The target is an enamine/imine deaminase from Actinomycetes: MTVQRAEKIATSPDWYVPYKISQAIKANGLIHVSGQAGIDERGRTVSDEFLAQGRQAFANIRRVLAEAGADLDDVVKVGIFVTDMAANLDKVIALRGEFLSEPYPADTLLEVSALARPDWQIEVEVTALAR

The starting binder is an antibody Fv: VH: QVQLVQSGAEVKKPGASVKVSCKASGYTFTSYYMHWVRQAPGQGLEWMGRIKPKHGLTKYAPRLQDRVTMTRDTSTSTVYMELSSLRSEDTAVYYCAREDKAGSLDYWGQGTTVTVSS VL: DVVMTQSPLSLPVTLGQPASISCKSSQSEPFFPDGGSLHWFQQRPGQSPRRLIYKLDNRTSGVPDRFSGSGSGTDFTLKISRVEAEDVGVYYCMQQTTWGTTFGQGTRLEIK

This is the structural model for those sequences.
Amino acid sequence: MTVQRAEKIATSPDWYVPYKISQAIKANGLIHVSGQAGIDERGRTVSDEFLAQGRQAFANIRRVLAEAGADLDDVVKVGIFVTDMAANLDKVIALRGEFLSEPYPADTLLEVSALARPDWQIEVEVTALAR
Amino acid sequence: QVQLVQSGAEVKKPGASVKVSCKASGYTFTSYYMHWVRQAPGQGLEWMGRIKPKHGLTKYAPRLQDRVTMTRDTSTSTVYMELSSLRSEDTAVYYCAREDKAGSLDYWGQGTTVTVSS
Amino acid sequence: DVVMTQSPLSLPVTLGQPASISCKSSQSEPFFPDGGSLHWFQQRPGQSPRRLIYKLDNRTSGVPDRFSGSGSGTDFTLKISRVEAEDVGVYYCMQQTTWGTTFGQGTRLEIK
């Protein structure tokens, strides 16, 4: 069995260059997308509102997947990390319904004490099937 | 509507400790970091540390970490800053300040004057 | 540790004229290439500090539009387009990250 070479996936601009991470890596039939926060292509947090950050995080995932010829329908695993579960669990469920569909991906949802920036309220990572 | 009300002025001798309180109202106390910042007479602002009231996790300025302790009482929505082994250079106004969801300090207490003199 | 350096430290300004305050960090912050860790505060004589600008260029509610922030990398600027008498005070930049918080040494704005 031949292991395929890992392929870096990047948008233009690539908002993760300063952080020394790839936006995604494609290998062995899977696309591994780095956790996306609610930031625009300049790295600015788009809003102080949880739902707006969540929508932007999913929009970033969609844009990264498109560079690999995939979309959100190819997602098989989601990781969701939030800083305030009690305030936002209903919004997480709404976000899944807005961006994902049946059969819904496998999922991990966690509360964390902080994300990498003080104003980040949600971060979303995915694994998707390559086409 | 957010209010941060601090305890009154203190006069202390070198070597003593001081404990300053900051009572919060008008928001969900446990959901926001609280910072402490001090200002010596005629000087600039110096960050001392922060606490998250939900779980009590703290981070202190390296210069002060051996002498400062921050605690909270969630039943009274109050944060405390205690500074031990006081020196004359600890004479300052001590402020509490709330970190909002933007990651900035949006509301400040009125300040507490601590005077350390022999 | 990061050092935030403001210039000038004393800024005498004629009423109605513009003012500009520089704030430089000793090193870039890789998680904030857009300057989103940088905030500005005003302290009027005898008062607690109040927030003016947060995350580089966002005005706090109630702050007049003559105040603006800008910058990138390690270099940041607060501008007042036309100085008014109530603008007298000391201005501080602050870098706020998950790892720590640092204030500049302050710029005293005075009417000459």

Binder residues are marked HC (heavy chain) or LC (light chain), unmarked residues belong to the target, and numbering runs sequentially along each chain. The site centres on the loop from Ser113 to Asp119, flanked by Tyr19 and several charged residues. At the start, HC Lys54 pairs with Glu111, LC Lys55 with Asp48 and Asp119, LC Asp34 with Arg117, and LC Asp57 with Arg44. LC Phe31 and LC Phe32 rest against the central loop, and LC Thr98 hydrogen-bonds to its backbone. All structures and effects on binding are computed, and none has been tested experimentally.

What happens with HC H55Y and LC F31M? The variant is predicted to bind better and becomes the template, the design on which further changes are made. HC His55 only grazed Ser113, whereas tyrosine packs against it and hydrogen-bonds to Glu111. LC Met31 keeps the packing and backbone hydrogen bond to Tyr19 but loses Ala116. The added hydrogen bond may help, though neither change is tested alone.

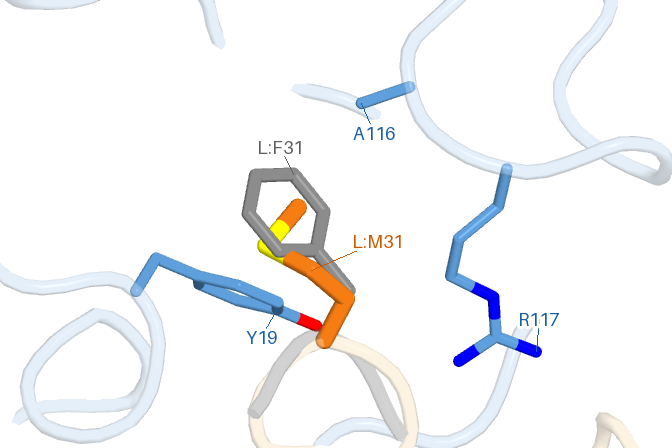
LC F31M near Tyr19, Ala116 and Arg117, with the old side chain gray, the new one orange and target residues blue. In every panel, a dashed line is a polar contact in that particular model; only those that persist from model to model count as bonds in the text.

How does HC S31D/E99D with LC D34N/L56Y fare? Predicted binding is far weaker, and the template stays. No reliable pose emerges, so only the old contacts offer clues. HC Ser31 hydrogen-bonded to Asp84, which an aspartate might repel, and LC D34N removes the charge that paired with Arg117.

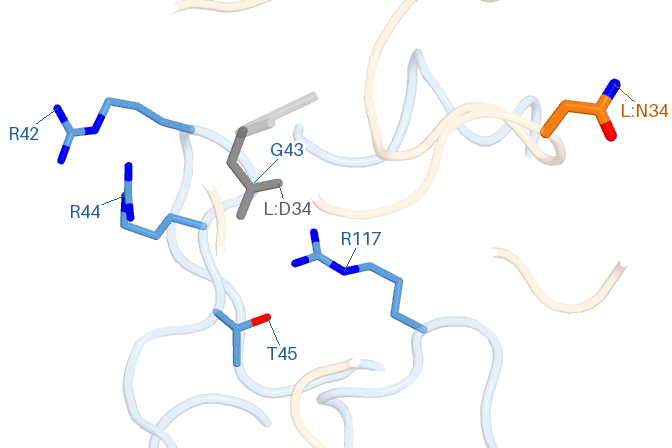
LC D34N, laid onto the template's pose, near Arg44 and Arg117.

What about HC G103F with LC M31E/F32Y/Y54F? This set is predicted to diminish binding greatly, and the binder cannot be placed with confidence. HC Gly103 lay near Pro118 and Asp119, where a ring may not fit. LC M31E puts a charge where methionine packed against Tyr19, and LC F32Y adds a hydroxyl to the ring that met Arg117 and Pro118.

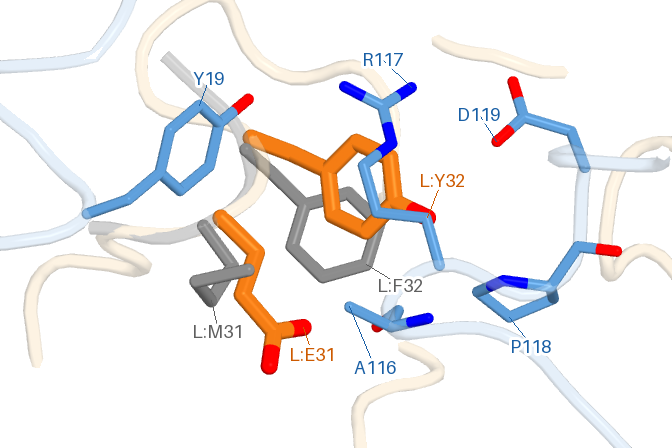
LC M31E/F32Y, laid onto the template's pose, near Tyr19, Arg117 and Pro118.

What does HC E99Q do alone? The modelled interaction gets stronger, and the change is kept. Both side chains merely brush Pro118, so direct contacts do not explain the gain. Removing a negative charge near a nonpolar ring may make this position easier to bury.

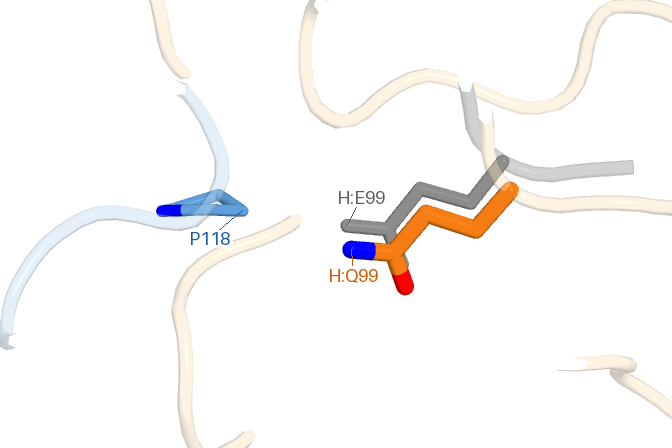
HC E99Q beside Pro118.

Where does HC Y55N with LC P30F/M31L/P33Y lead? The variant is predicted to bind far worse. HC Asn55 hydrogen-bonds to Ser113 but gives up Glu111. In the current template, LC Met31 lies against Tyr19, Ala116, Arg117 and Trp120; leucine keeps only the Tyr19 packing and a backbone hydrogen bond to Arg117. Neither new ring finds a steady partner, and LC Pro33's contact with Gly43 disappears. Losing the prolines may also loosen the binder's loop.

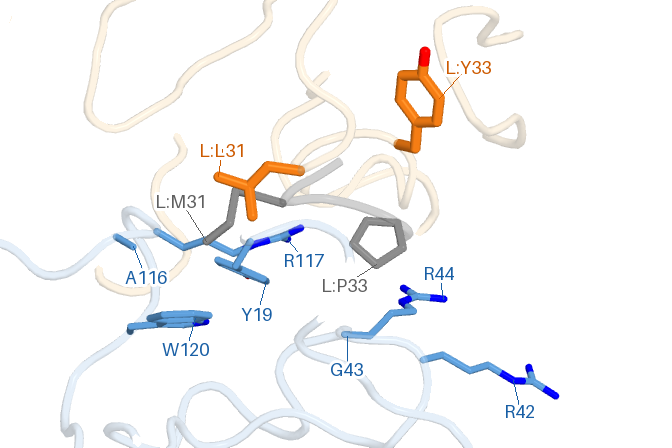
LC M31L/P33Y near Tyr19, Gly43, Arg117 and Trp120.

What follows from HC G103W with LC P30M/F32W/T98Q? Predicted binding is much weaker, with no dependable pose. LC Thr98 hydrogen-bonded to the backbone of Leu115, Ala116 and Arg117, a close fit that the longer glutamine may miss. Either tryptophan could also crowd Pro118.

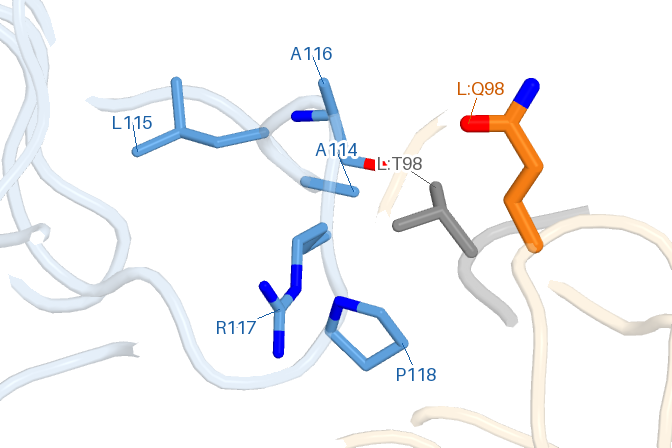
LC T98Q beside the loop from Ala114 to Pro118.

How does the template respond to HC K54T/Y55F/G103L with LC D34T? The modelled interaction gets far weaker, and the pose is uncertain. The changes remove both the amine and the hydroxyl that held Glu111, along with the carboxylate that paired with Arg117. These losses plausibly matter, as may the bulk of HC Leu103.

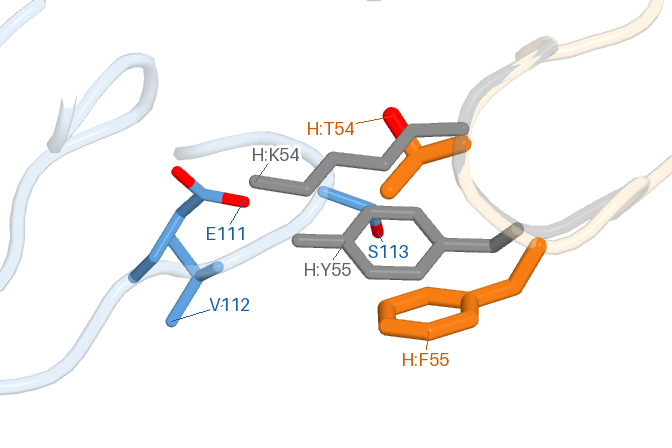
HC K54T/Y55F, laid onto the template's pose, near Glu111 and Ser113.

What is the effect of LC P30W/M31V? The pair is predicted to diminish binding. LC Val31 retains none of methionine's steady contacts, and LC Trp30 supplies none in return. A short, branched side chain may lack the reach needed near Tyr19.

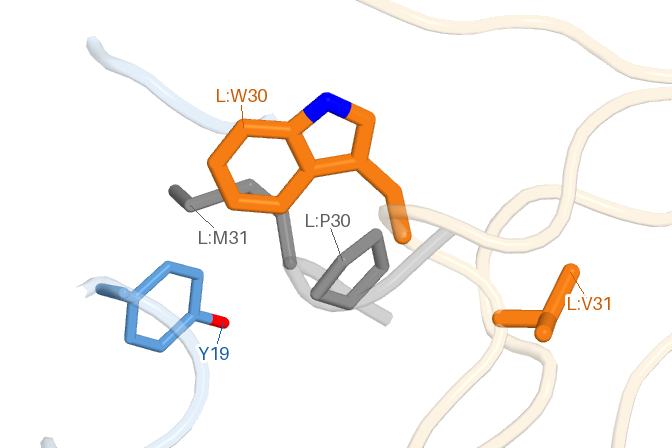
LC P30W/M31V near Tyr19, with the template laid onto the variant's pose.

And LC M31F/T97S? This variant is predicted to bind much worse. LC Phe31 makes no lasting contact, LC Lys55 stops packing against Asp119, and LC Ser97 skims Pro118 as threonine did. Phenylalanine did pack here in the starting design, so its fit probably depends on the surrounding residues.

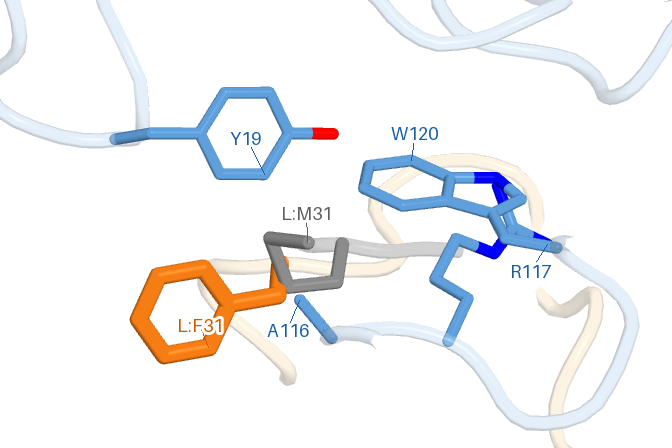
LC M31F near Tyr19, Ala116, Arg117 and Trp120.

What comes of HC Y33D/G103A with LC K55Y/Q96N? Together they are predicted to boost binding, and all four enter the template. LC Tyr55 trades lysine's salt bridges for packing against Thr45, Asp48 and Asp119, plus a hydrogen bond to Asp119. HC Ala103 settles against Pro118 and Asp119, which glycine hardly reached. HC Asp33 and LC Asn96 make little or no contact.

Elsewhere, HC Lys101 leaves its salt bridge with Asp84 to lie against Asp48, and HC Asp100 approaches Asp48 despite their like charges. LC Met31 loses Trp120, and LC Thr98 loses its bond to Leu115. The new packing seems to outweigh these costs, although no single change can take the credit.

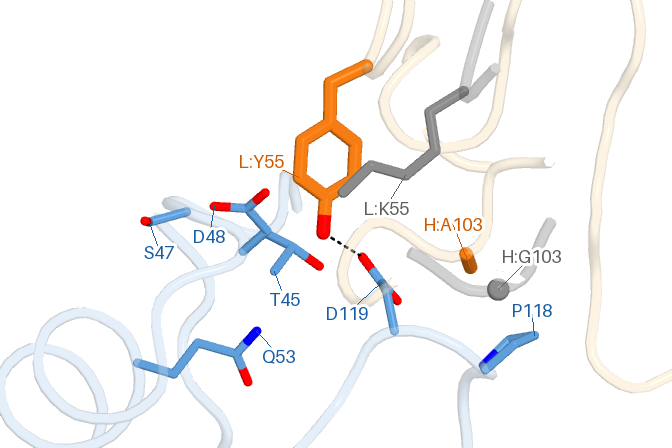
LC K55Y and HC G103A near Thr45, Asp48, Pro118 and Asp119.

How does LC Y55K/T101A compare? Predicted binding is weaker, so the tyrosine stays. The restored lysine only grazes Asp48, Asp119 and their neighbours without regaining its salt bridges, and HC Lys101 loses its packing against Asp48. LC position 101 has no steady contact either way, making the lost ring the likelier cause.

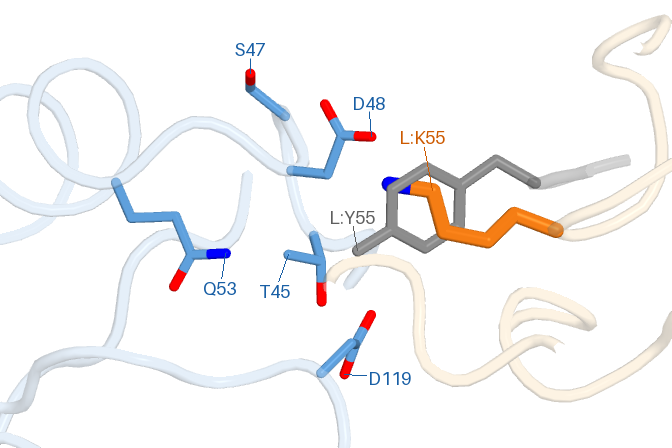
LC Y55K near Thr45, Asp48 and Asp119.

What if HC A103Y joins LC D34E? The modelled interaction gets much weaker, leaving no trustworthy pose. Tyrosine may overfill the space that alanine occupied by Pro118 and Asp119, in line with the other large residues tried there. Lengthening LC Asp34 could also disturb its contact with Arg44.

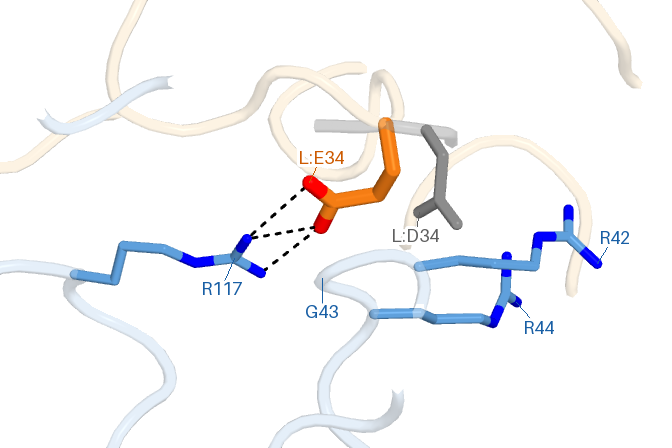
LC D34E near Arg44 and Arg117.

What results from HC K101E/A102D with LC Y55W/T98D? The variant is predicted to bind far worse, and its placement is unresolved. Both HC changes add acids at positions near Asp48, which suggests repulsion. LC Asp98 lacks the hydroxyl available for bonding to the Ala116 backbone, and LC Trp55 may not reproduce tyrosine's bond to Asp119.

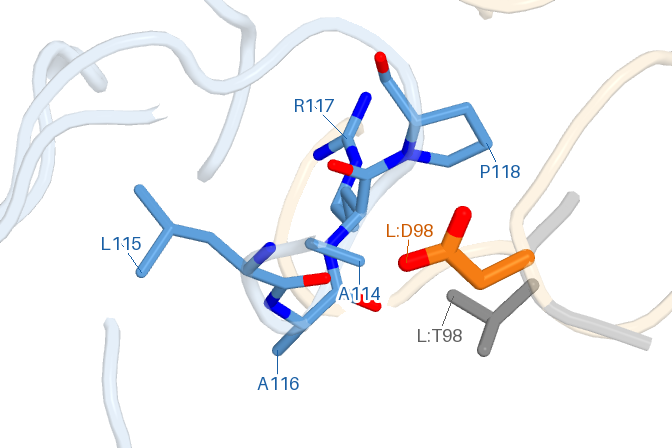
LC T98D, laid onto the template's pose, beside the loop from Ala114 to Pro118.

How about HC K54R/Y55Q with LC P33Y/D34Q? The combination is predicted to diminish binding. HC Arg54 pairs with Asp84 instead of Glu111, and HC Gln55 keeps only the Ser113 packing. LC Gln34 exchanges Arg44 for a hydrogen bond to Tyr19, while LC position 33 remains unengaged. The new partners apparently fail to make up for those lost.

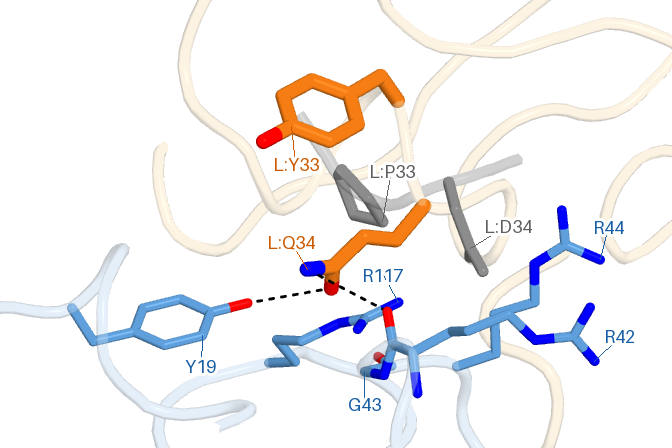
LC P33Y/D34Q near Tyr19, Arg44 and Arg117.

What does LC S37L do? Predicted binding is about the same, and the template is retained. Serine scarcely reaches Arg117, and leucine adds only a glancing contact with Asp119.

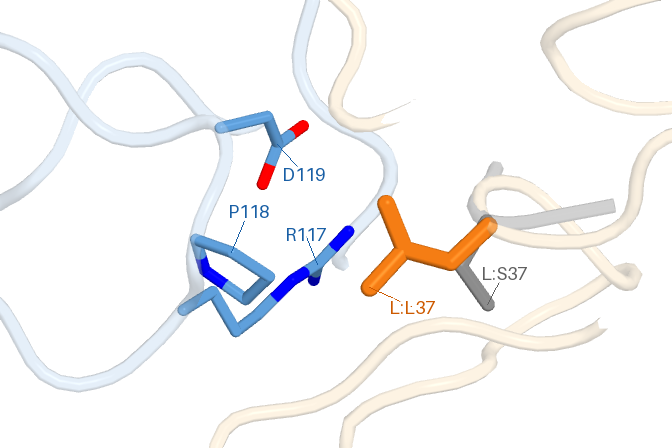
LC S37L near Arg117, Pro118 and Asp119.

And LC S37I? The modelled interaction is essentially unchanged, so serine stays. Isoleucine also just brushes Arg117, suggesting a peripheral position that tolerates hydrophobic bulk without benefiting from it.

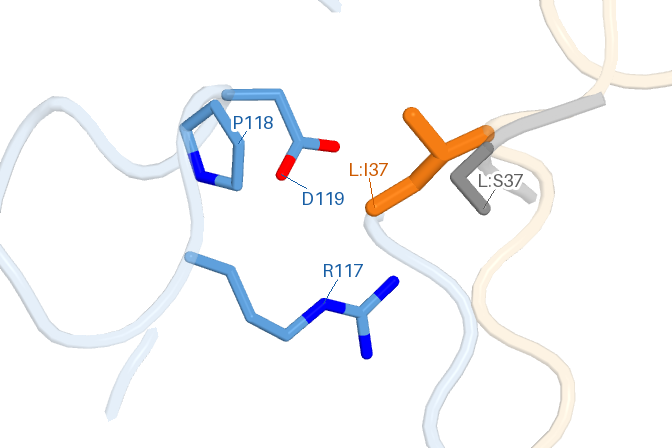
LC S37I near Arg117, Pro118 and Asp119.

The best design carries HC Y33D/H55Y/E99Q/G103A and LC F31M/K55Y/Q96N, and is predicted to bind far better than the start: VH: QVQLVQSGAEVKKPGASVKVSCKASGYTFTSYDMHWVRQAPGQGLEWMGRIKPKYGLTKYAPRLQDRVTMTRDTSTSTVYMELSSLRSEDTAVYYCARQDKAASLDYWGQGTTVTVSS VL: DVVMTQSPLSLPVTLGQPASISCKSSQSEPMFPDGGSLHWFQQRPGQSPRRLIYYLDNRTSGVPDRFSGSGSGTDFTLKISRVEAEDVGVYYCMQNTTWGTTFGQGTRLEIK

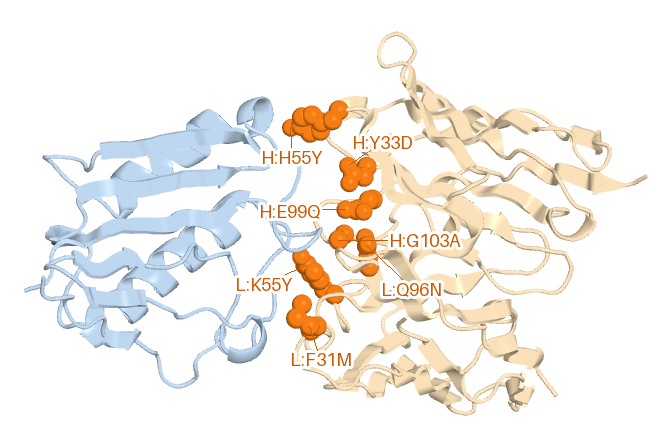
The final complex, with the target pale blue, the binder pale orange and side chains that differ from the start as orange spheres.

Against this target, the predictions favor a close fit to the central loop, with polar anchors on either side. HC Lys54 and HC Tyr55 offer Glu111 a positive charge and a hydroxyl, while HC Ser31 hydrogen-bonds to Asp84. LC Tyr55 lays a hydrogen-bonding ring across Thr45, Asp48 and Asp119, and HC Lys101 rests against Asp48 and Gln121. Near Pro118, the preferred residues are small HC Ala103 and neutral HC Gln99. Flexible LC Met31 covers Tyr19, LC Asp34 meets Arg44, and the short, polar LC Thr98 bonds to the loop's backbone.

The predictions disfavor bulk at HC 103, new acids facing Asp48 or Asp84, loss of the Glu111 contacts, and aromatic replacements for the prolines at LC 30 and LC 33. Among the retained changes, only HC E99Q is tested alone, so the other preferences are inferences from changes made in groups.